# Designing a minibinder for a hemerythrin-like domain

The target is a hemerythrin-like domain-containing protein from Pseudomonadota.

Target sequence: MKKPNDAIELLIGDHKKVKAMFKEFEGLTDRSKIGKKKIADQICDALTLHTIIEEEIFYPAVREAIKDDDLMDEALVEHASAKELIAEIAGMEPGEELYDAKVTVLSEQIDHHVSEEEGTMFPKVRKTNLDLVQLGEVMQARKDESS

Starting binder sequence: MKTKAEKSAEEAIELARKYPFSQDPVEYGEFLLGLAEEFRSRPGIQKKLLFQAKLFRKILKEAAKARQ

Predicted starting complex, target first:
Amino acid sequence: MKKPNDAIELLIGDHKKVKAMFKEFEGLTDRSKIGKKKIADQICDALTLHTIIEEEIFYPAVREAIKDDDLMDEALVEHASAKELIAEIAGMEPGEELYDAKVTVLSEQIDHHVSEEEGTMFPKVRKTNLDLVQLGEVMQARKDESS
Amino acid sequence: MKTKAEKSAEEAIELARKYPFSQDPVEYGEFLLGLAEEFRSRPGIQKKLLFQAKLFRKILKEAAKARQ
């Protein structure tokens, strides 16, 4: 069992788990409504906690360390839109006309956001003096409070 | 204290939250397009809002395919 070594590894681990859940949802048939609801709710719950950890802990530290307000503001705007889709999906039942389409679009939005974080933000963070091990410990503690 | 840039990001987020959620993706997509025009001075934010508007219109495209 691999424990994340720092804040970035923790977030990348979350990204991988969510991507796997989207793939699991994608593999379900129209007849699997209970399974679809279960997986979609797991996705929404995981993304909600992930964005809380980022907005409360990771992003404020990163904004101070990299001093790139545009990058951080762009990430927050993407979070706002994702939260809208998450709230919609969480309030819906499988079989509603737009349910599967909204999950698919959420997957695409998350892929785009993750690509920007892992491809641009995280490399910049690693070039700073930010103590990513300590930050990861604070983030993990916050995740544990919500479990 | 908030910076000027943080206030601008909060304004975009706050405006998006002020719009009542609608089951109509067309209406929300059009709202996002209008919001993007207010951020010409912040082209990165503008691009994100335009991308998100496109994604919401894709919901309609997926729904239209399901009806056929």
């Amino acid at each position: 069992m691999k424990k994340p070594n720092d804040a970035i590894e923790l977030l990348i681990g979350d990204h991988k788990k969510v991507k796997a859940m989207f793939k699991e949802f994608e593999g379900l048939t129209d007849r699997s409504k209970i399974g679809k609801k279960k997986i979609a709710d797991q996705i929404c719950d995981a993304l909600t906690l992930h964005t809380i950890i980022e907005e409360e802990i990771f992003y404020p530290a990163v904004r101070e360390a990299i001093k790139d307000d545009d990058l951080m503001d762009e990430a927050l705007v993407e979070h706002a839109s994702a939260k809208e889709l998450i709230a919609e999906i969480a309030g819906m039942e499988p079989g509603e006309e737009l349910y599967d389409a909204k999950v698919t679009v959420l997957s695409e939005q998350i892929d785009h956001h993750v690509s920007e974080e892992e491809g641009t933000m995280f490399p910049k963070v690693r070039k700073t003096n930010l103590d990513l091990v300590q930050l990861g410990e604070v983030m993990q503690a916050r995740k544990d409070e919500s479990s | 204290m908030k910076t000027k840039a943080e206030k601008s990001a909060e304004e975009a987020i706050e405006l998006a939250r002020k719009y009542p959620f609608s089951q109509d993706p067309v209406e929300y997509g059009e709202f996002l397009l209008g919001l993007a025009e207010e951020f010409r001075s912040r082209p990165g934010i503008q691009k994100k809002l335009l991308f998100q508007a496109k994604l919401f219109r894709k919901i309609l495209k997926e729904a239209a395919k399901a009806r056929q």

Every structure and outcome here comes from computation, so the verdicts are predictions rather than measurements.

## The loops and the end of helix 3

Is predicted binding enhanced by changing the binder's Phe21 to Arg?

Result: No, essentially unaltered. In this loop, phenylalanine rests against target Glu88, while arginine forms a salt bridge with target Glu84. The exchange appears to be an even one, and the starting design stays.

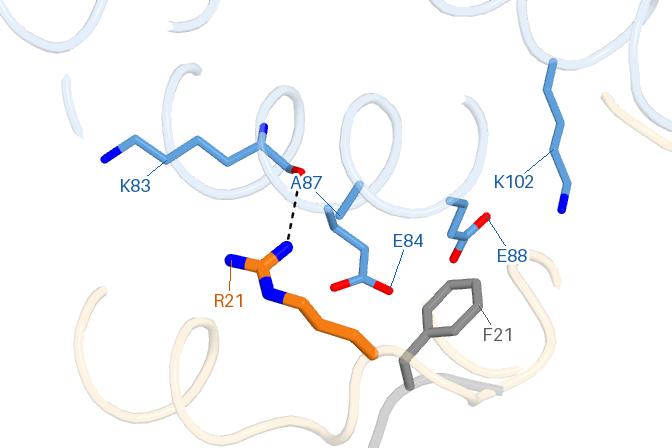
Phe21 to Arg, with the old side chain in gray, the new one in orange and target residues, including Glu84 and Glu88, in blue. Throughout, dashed lines are the polar contacts of just the one model drawn; a bond that most other predictions lack is treated as absent in the text.

Weaker or stronger: the binder with Glu62 to Leu?

Result: Stronger in the prediction. On helix 3, glutamate touches target Ala101, and leucine reaches Thr104 as well. A nonpolar side chain probably suits the methyl groups of this patch better than a charged one. This becomes the best design so far.

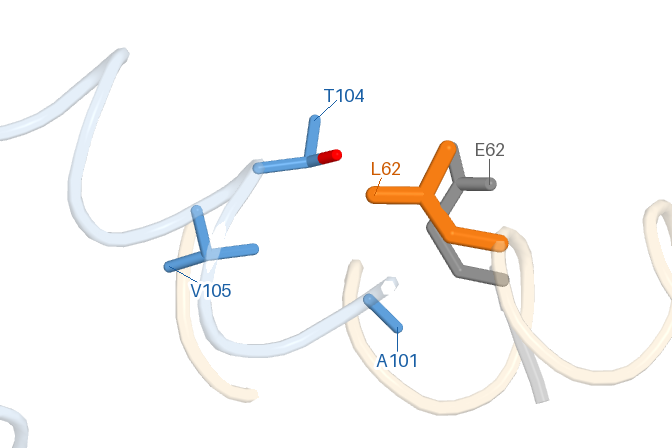
Glu62 to Leu, beside target Ala101, Thr104 and Val105.

Gain, loss or no change from Ala5 to His?

Result: No predicted change. Alanine, in a loop near the start of the binder, sits against target Asp69. The larger histidine only grazes target Asp69, Asp70 and Asp73, and the mutation is dropped.

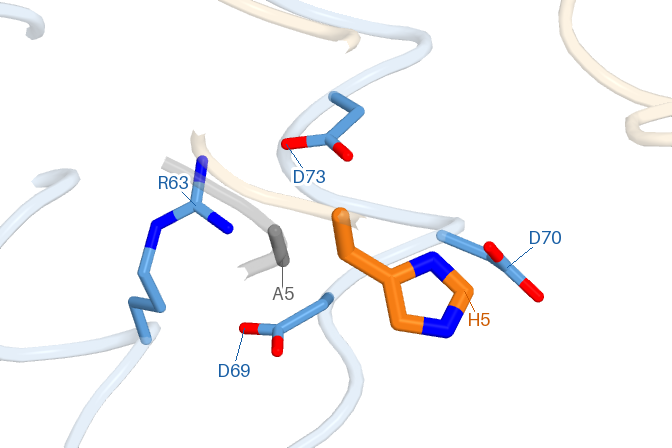
Ala5 to His, near target Asp69, Asp70 and Asp73.

## Helix 3 and the edges of the interface

Is modelled binding enhanced by combining Gln52 to Asn with Ala63 to Pro?

Result: No, diminished. Binder Gln52 touches target Ser81 and hydrogen bonds to Gln109, whereas the shorter asparagine bonds to Ser81 and loses Gln109. Proline gives up alanine's faint contact with target Glu97, Leu98 and Ala101, and binder Lys58 stops packing against target Glu108. Proline may distort helix 3, but the effects of the two mutations cannot be separated. Neither is kept.

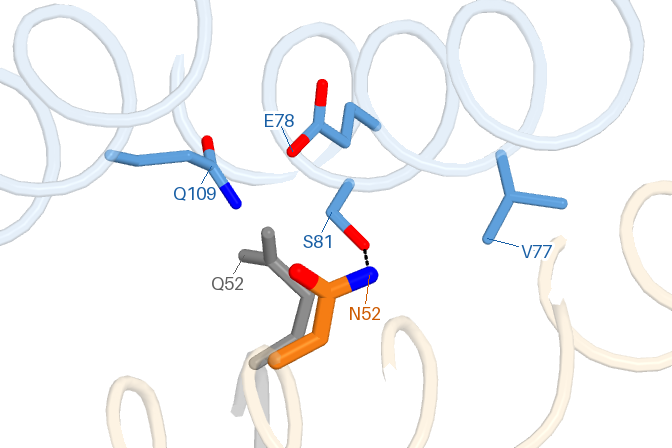
Gln52 to Asn, with target Ser81 and Gln109.

Weaker or stronger: the binder with Phe21 to Tyr and Phe51 to Gly?

Result: Neither, as modelled. In the best design so far, Phe21 lies against target Glu84 and Glu88, and Phe51 on helix 3 meets target His112. Neither replacement holds a lasting contact. Binder Ile13 takes over from Ile45 at target Val77, and binder Arg67 settles against target Glu97. The phenylalanines may contribute little, or these shifts may compensate. Both mutations are set aside.

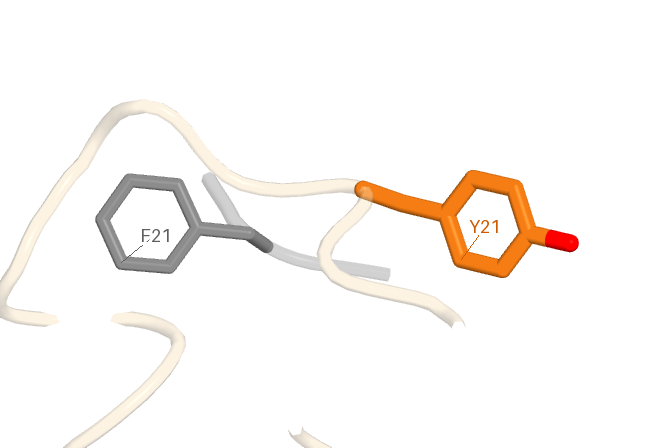
Phe21 to Tyr, with the old binder overlaid on the new pose and no target residue close enough to draw.

Gain, loss or no change from Ala63 to Lys?

Result: A predicted loss. Where alanine only brushes the surface, lysine lies against target Glu97 and Leu98 and forms a salt bridge with Glu97. However, binder Arg67 loses its own bridge to that glutamate. The long side chain may disturb its neighbors more than it helps, and Ala63 stays.

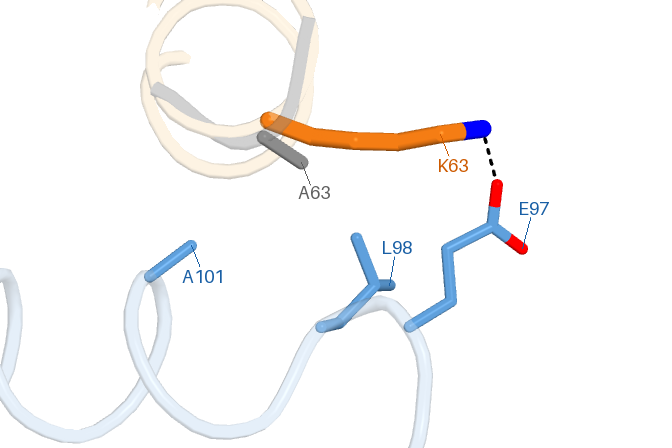
Ala63 to Lys, facing target Glu97, Leu98 and Ala101.

Is computed binding enhanced by Lys48 to Arg together with Phe51 to Tyr?

Result: No, essentially unaltered. Lys48 on helix 3 already forms salt bridges with target Glu78 and Glu116, and arginine adds Glu74. Tyrosine meets target His112 as phenylalanine does, while binder Ile45 loses target Val77. Surface salt bridges compete with water, which may explain why the extra pairing brings no net benefit. Neither mutation carries forward.

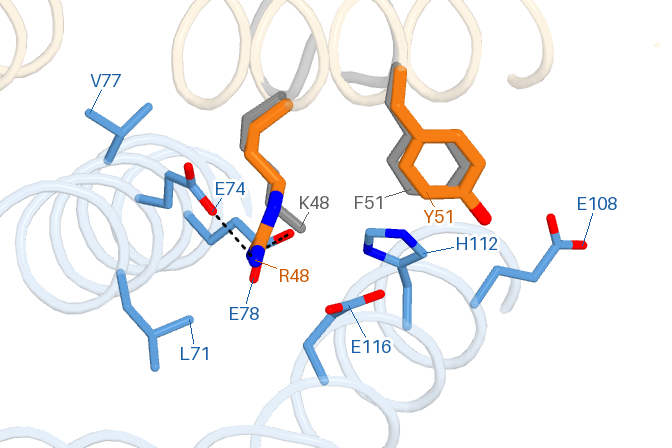
Lys48 to Arg and Phe51 to Tyr, with target Glu74, Glu78, His112 and Glu116.

Weaker or stronger: the binder with Phe51 to Leu?

Result: Neither, by prediction. Leucine preserves the contact with target His112, so an aromatic ring seems unnecessary here, in keeping with the glycine and tyrosine designs. Phe51 remains.

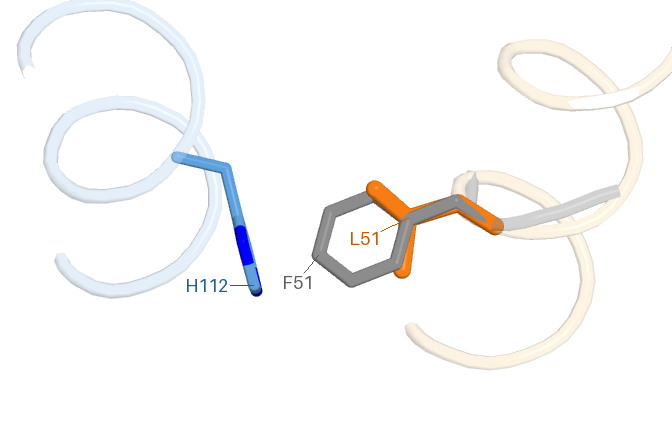
Phe51 to Leu, next to target His112.

Gain, loss or no change from Ala63 to Arg?

Result: A loss in computed binding. Arginine makes fuller contact than alanine with target Glu97 and Leu98, but binder Phe56 loses target Leu85, and binder Leu60 loses target Leu98. As with lysine, a long side chain here seems to make its contacts at the expense of others. Alanine is retained.

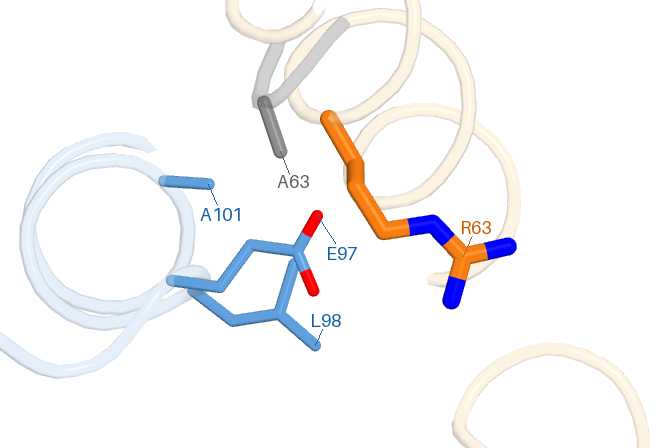
Ala63 to Arg, facing target Glu97, Leu98 and Ala101.

## The two ends of the binder

Is predicted binding enhanced by Arg67 to Ala?

Result: No, essentially unaltered. Alanine gives up the salt bridge to target Glu97 and finds no other stable contact, while binder Ile13 picks up target Val77. This bridge at the tip of helix 3 looks dispensable, but removing it gains nothing, so Arg67 stays.

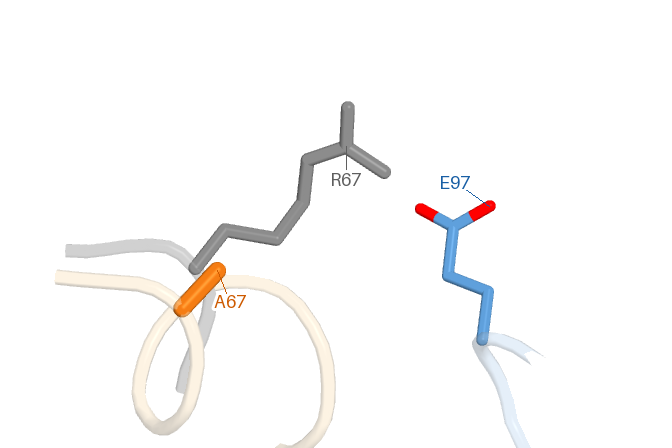
Arg67 to Ala, with target Glu97.

Weaker or stronger: the binder with Ala5 to Leu?

Result: Neither, in the model. Leucine loses alanine's contact with target Asp69 without finding another, and binder Ile45 slips off target Val77. Together with the histidine design, this suggests that position 5 matters little. The mutation is not kept.

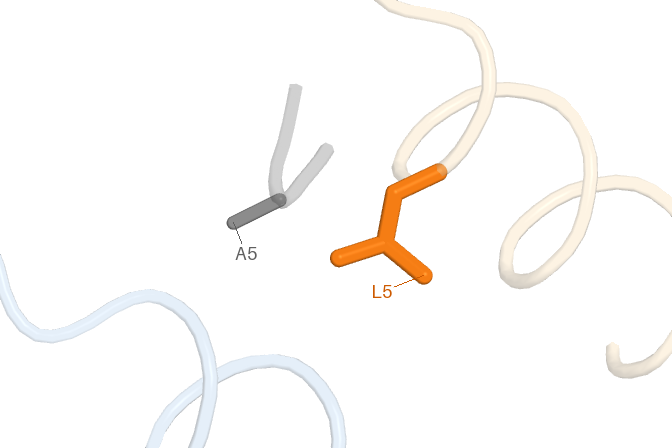
Ala5 to Leu, with the old binder overlaid on the new pose and no target residue near enough to show.

Gain, loss or no change from Leu62 to Ile?

Result: No change is predicted. Isoleucine covers target Ala101 and Thr104 as leucine does, though binder Lys58 no longer rests against target Glu108. The patch seems to accept either hydrophobic shape, and Leu62 stays.

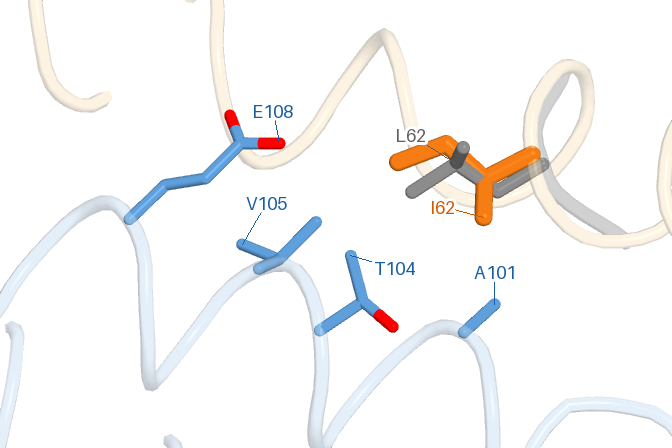
Leu62 to Ile, with target Ala101, Thr104, Val105 and Glu108.

## The central helical face and its flanks

Is modelled binding enhanced by Arg42 to Leu plus Ile59 to Val?

Result: No, greatly diminished. Arg42, in a binder loop, forms salt bridges with target Asp70 and Asp73, whereas leucine has no stable contact. On helix 3, valine still touches isoleucine's target partners, Leu98, Lys102 and Val105. New contacts from binder Ile13, Pro25 and Ile45 to target Val77, Lys102 and Glu74, respectively, do not rescue the design. The lost bridges are a plausible cause, but neither mutation is tested alone, and the smaller valine could also matter. Both are discarded.

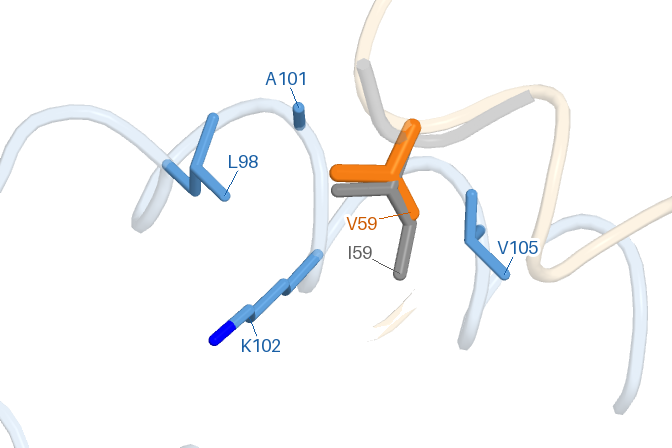
Ile59 to Val, among target Leu98, Ala101, Lys102 and Val105.

Weaker or stronger: the binder with Phe21 to Arg and Gln52 to Ser?

Result: Stronger, as computed. Arginine trades packing against target Glu84 and Glu88 for a salt bridge with Glu84. Serine hydrogen bonds to both target Ser81 and Gln109, where glutamine bonds only to Gln109. Binder Phe56 gains contact with target Glu84, while binder Ile45 and Lys58 lose their packing against target Val77 and Glu108.

Phe21 to Arg alone makes no clear difference in the starting design, which points to serine or to the combination. Both mutations join Leu62 in the best design so far.

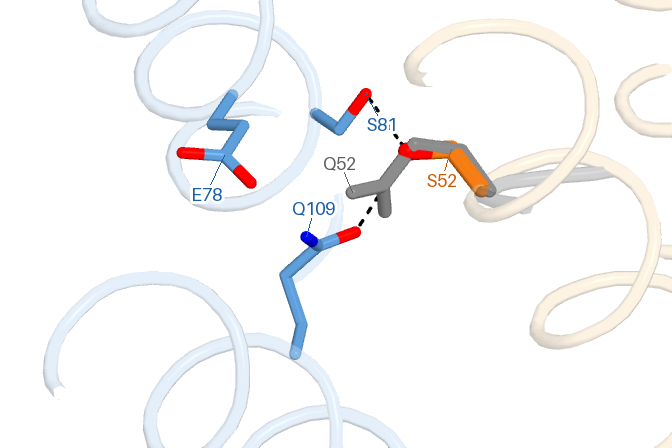
Gln52 to Ser, with target Glu78, Ser81 and Gln109.

Gain, loss or no change from Ala16 to Ile?

Result: A predicted gain. Alanine on helix 1 makes no lasting contact, but isoleucine reaches target Ala80. Binder Ile45 also regains target Val77, although binder Lys48 loses its bridge to target Glu116 and binder Phe56 leaves target Glu84. The small Ala80 probably leaves room that a larger hydrophobic side chain can fill. Ile16 is carried forward.

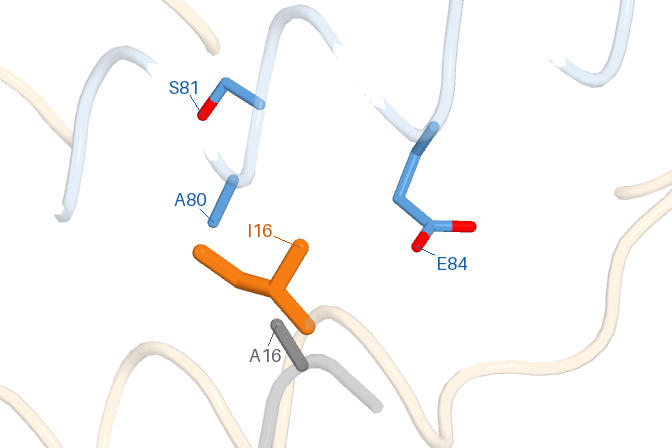
Ala16 to Ile, opposite target Ala80, Ser81 and Glu84.

Is predicted binding enhanced by Phe56 to Tyr?

Result: Yes, enhanced. This helix 3 ring stays against target Leu85, and tyrosine also touches and hydrogen bonds to target Glu88. A ring tipped with a hydroxyl plausibly suits this border between nonpolar and acidic surface. Binder Phe51 and Lys58 gain contacts with target Gln109 and Val105, respectively, while binder Ser52 loses its hydrogen bonds, suggesting that they are not essential. Tyr56 is kept.

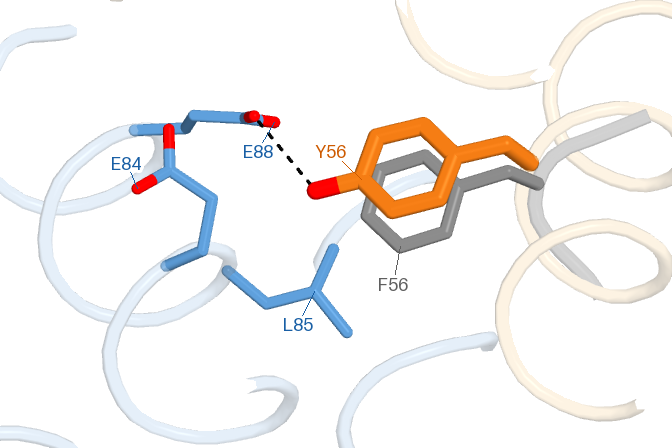
Phe56 to Tyr, with target Glu84, Leu85 and Glu88.

## The whole interface

The best design overall carries Ala16 to Ile, Phe21 to Arg, Gln52 to Ser, Phe56 to Tyr and Glu62 to Leu. Its predicted binding is far better than that of the starting design, and its interface is modelled with confidence.

Final binder sequence: MKTKAEKSAEEAIELIRKYPRSQDPVEYGEFLLGLAEEFRSRPGIQKKLLFSAKLYRKILKLAAKARQ

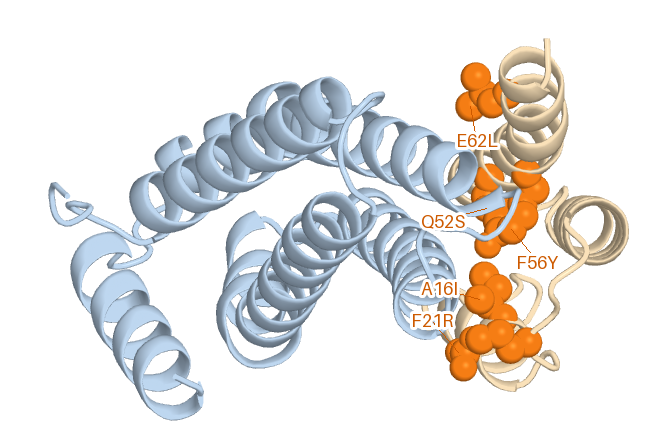
The final complex, with the target in pale blue, the binder in pale orange and the mutated side chains as orange spheres.

Against this target, the predictions favor hydrophobic packing bordered by partners for acidic residues. Binder Ile13, Ile16, Ile45 and Leu49 together cover target Leu76, Val77 and Ala80, while binder Leu55, Ile59 and Leu62 cover the surface around target Leu98, Ala101 and Val105. Single mutations give the clearest support for isoleucine at 16, leucine or isoleucine at 62, and tyrosine at 56, where it can both pack and hydrogen bond.

Among the polar binder positions, the predictions favor a small serine at 52 alongside arginine at 21. Positive side chains at 42, 48 and 58 pair with target Asp70 and Asp73, Glu78, and Glu108, respectively. Positions 5, 51 and 67 tolerate the replacements tried, and an added salt bridge does not by itself promise a gain.

The predictions argue against replacing Arg42 and Ile59 together with leucine and valine, and against combining asparagine at 52 with proline at 63. They favor keeping a small alanine at 63 and avoiding long, positively charged side chains there.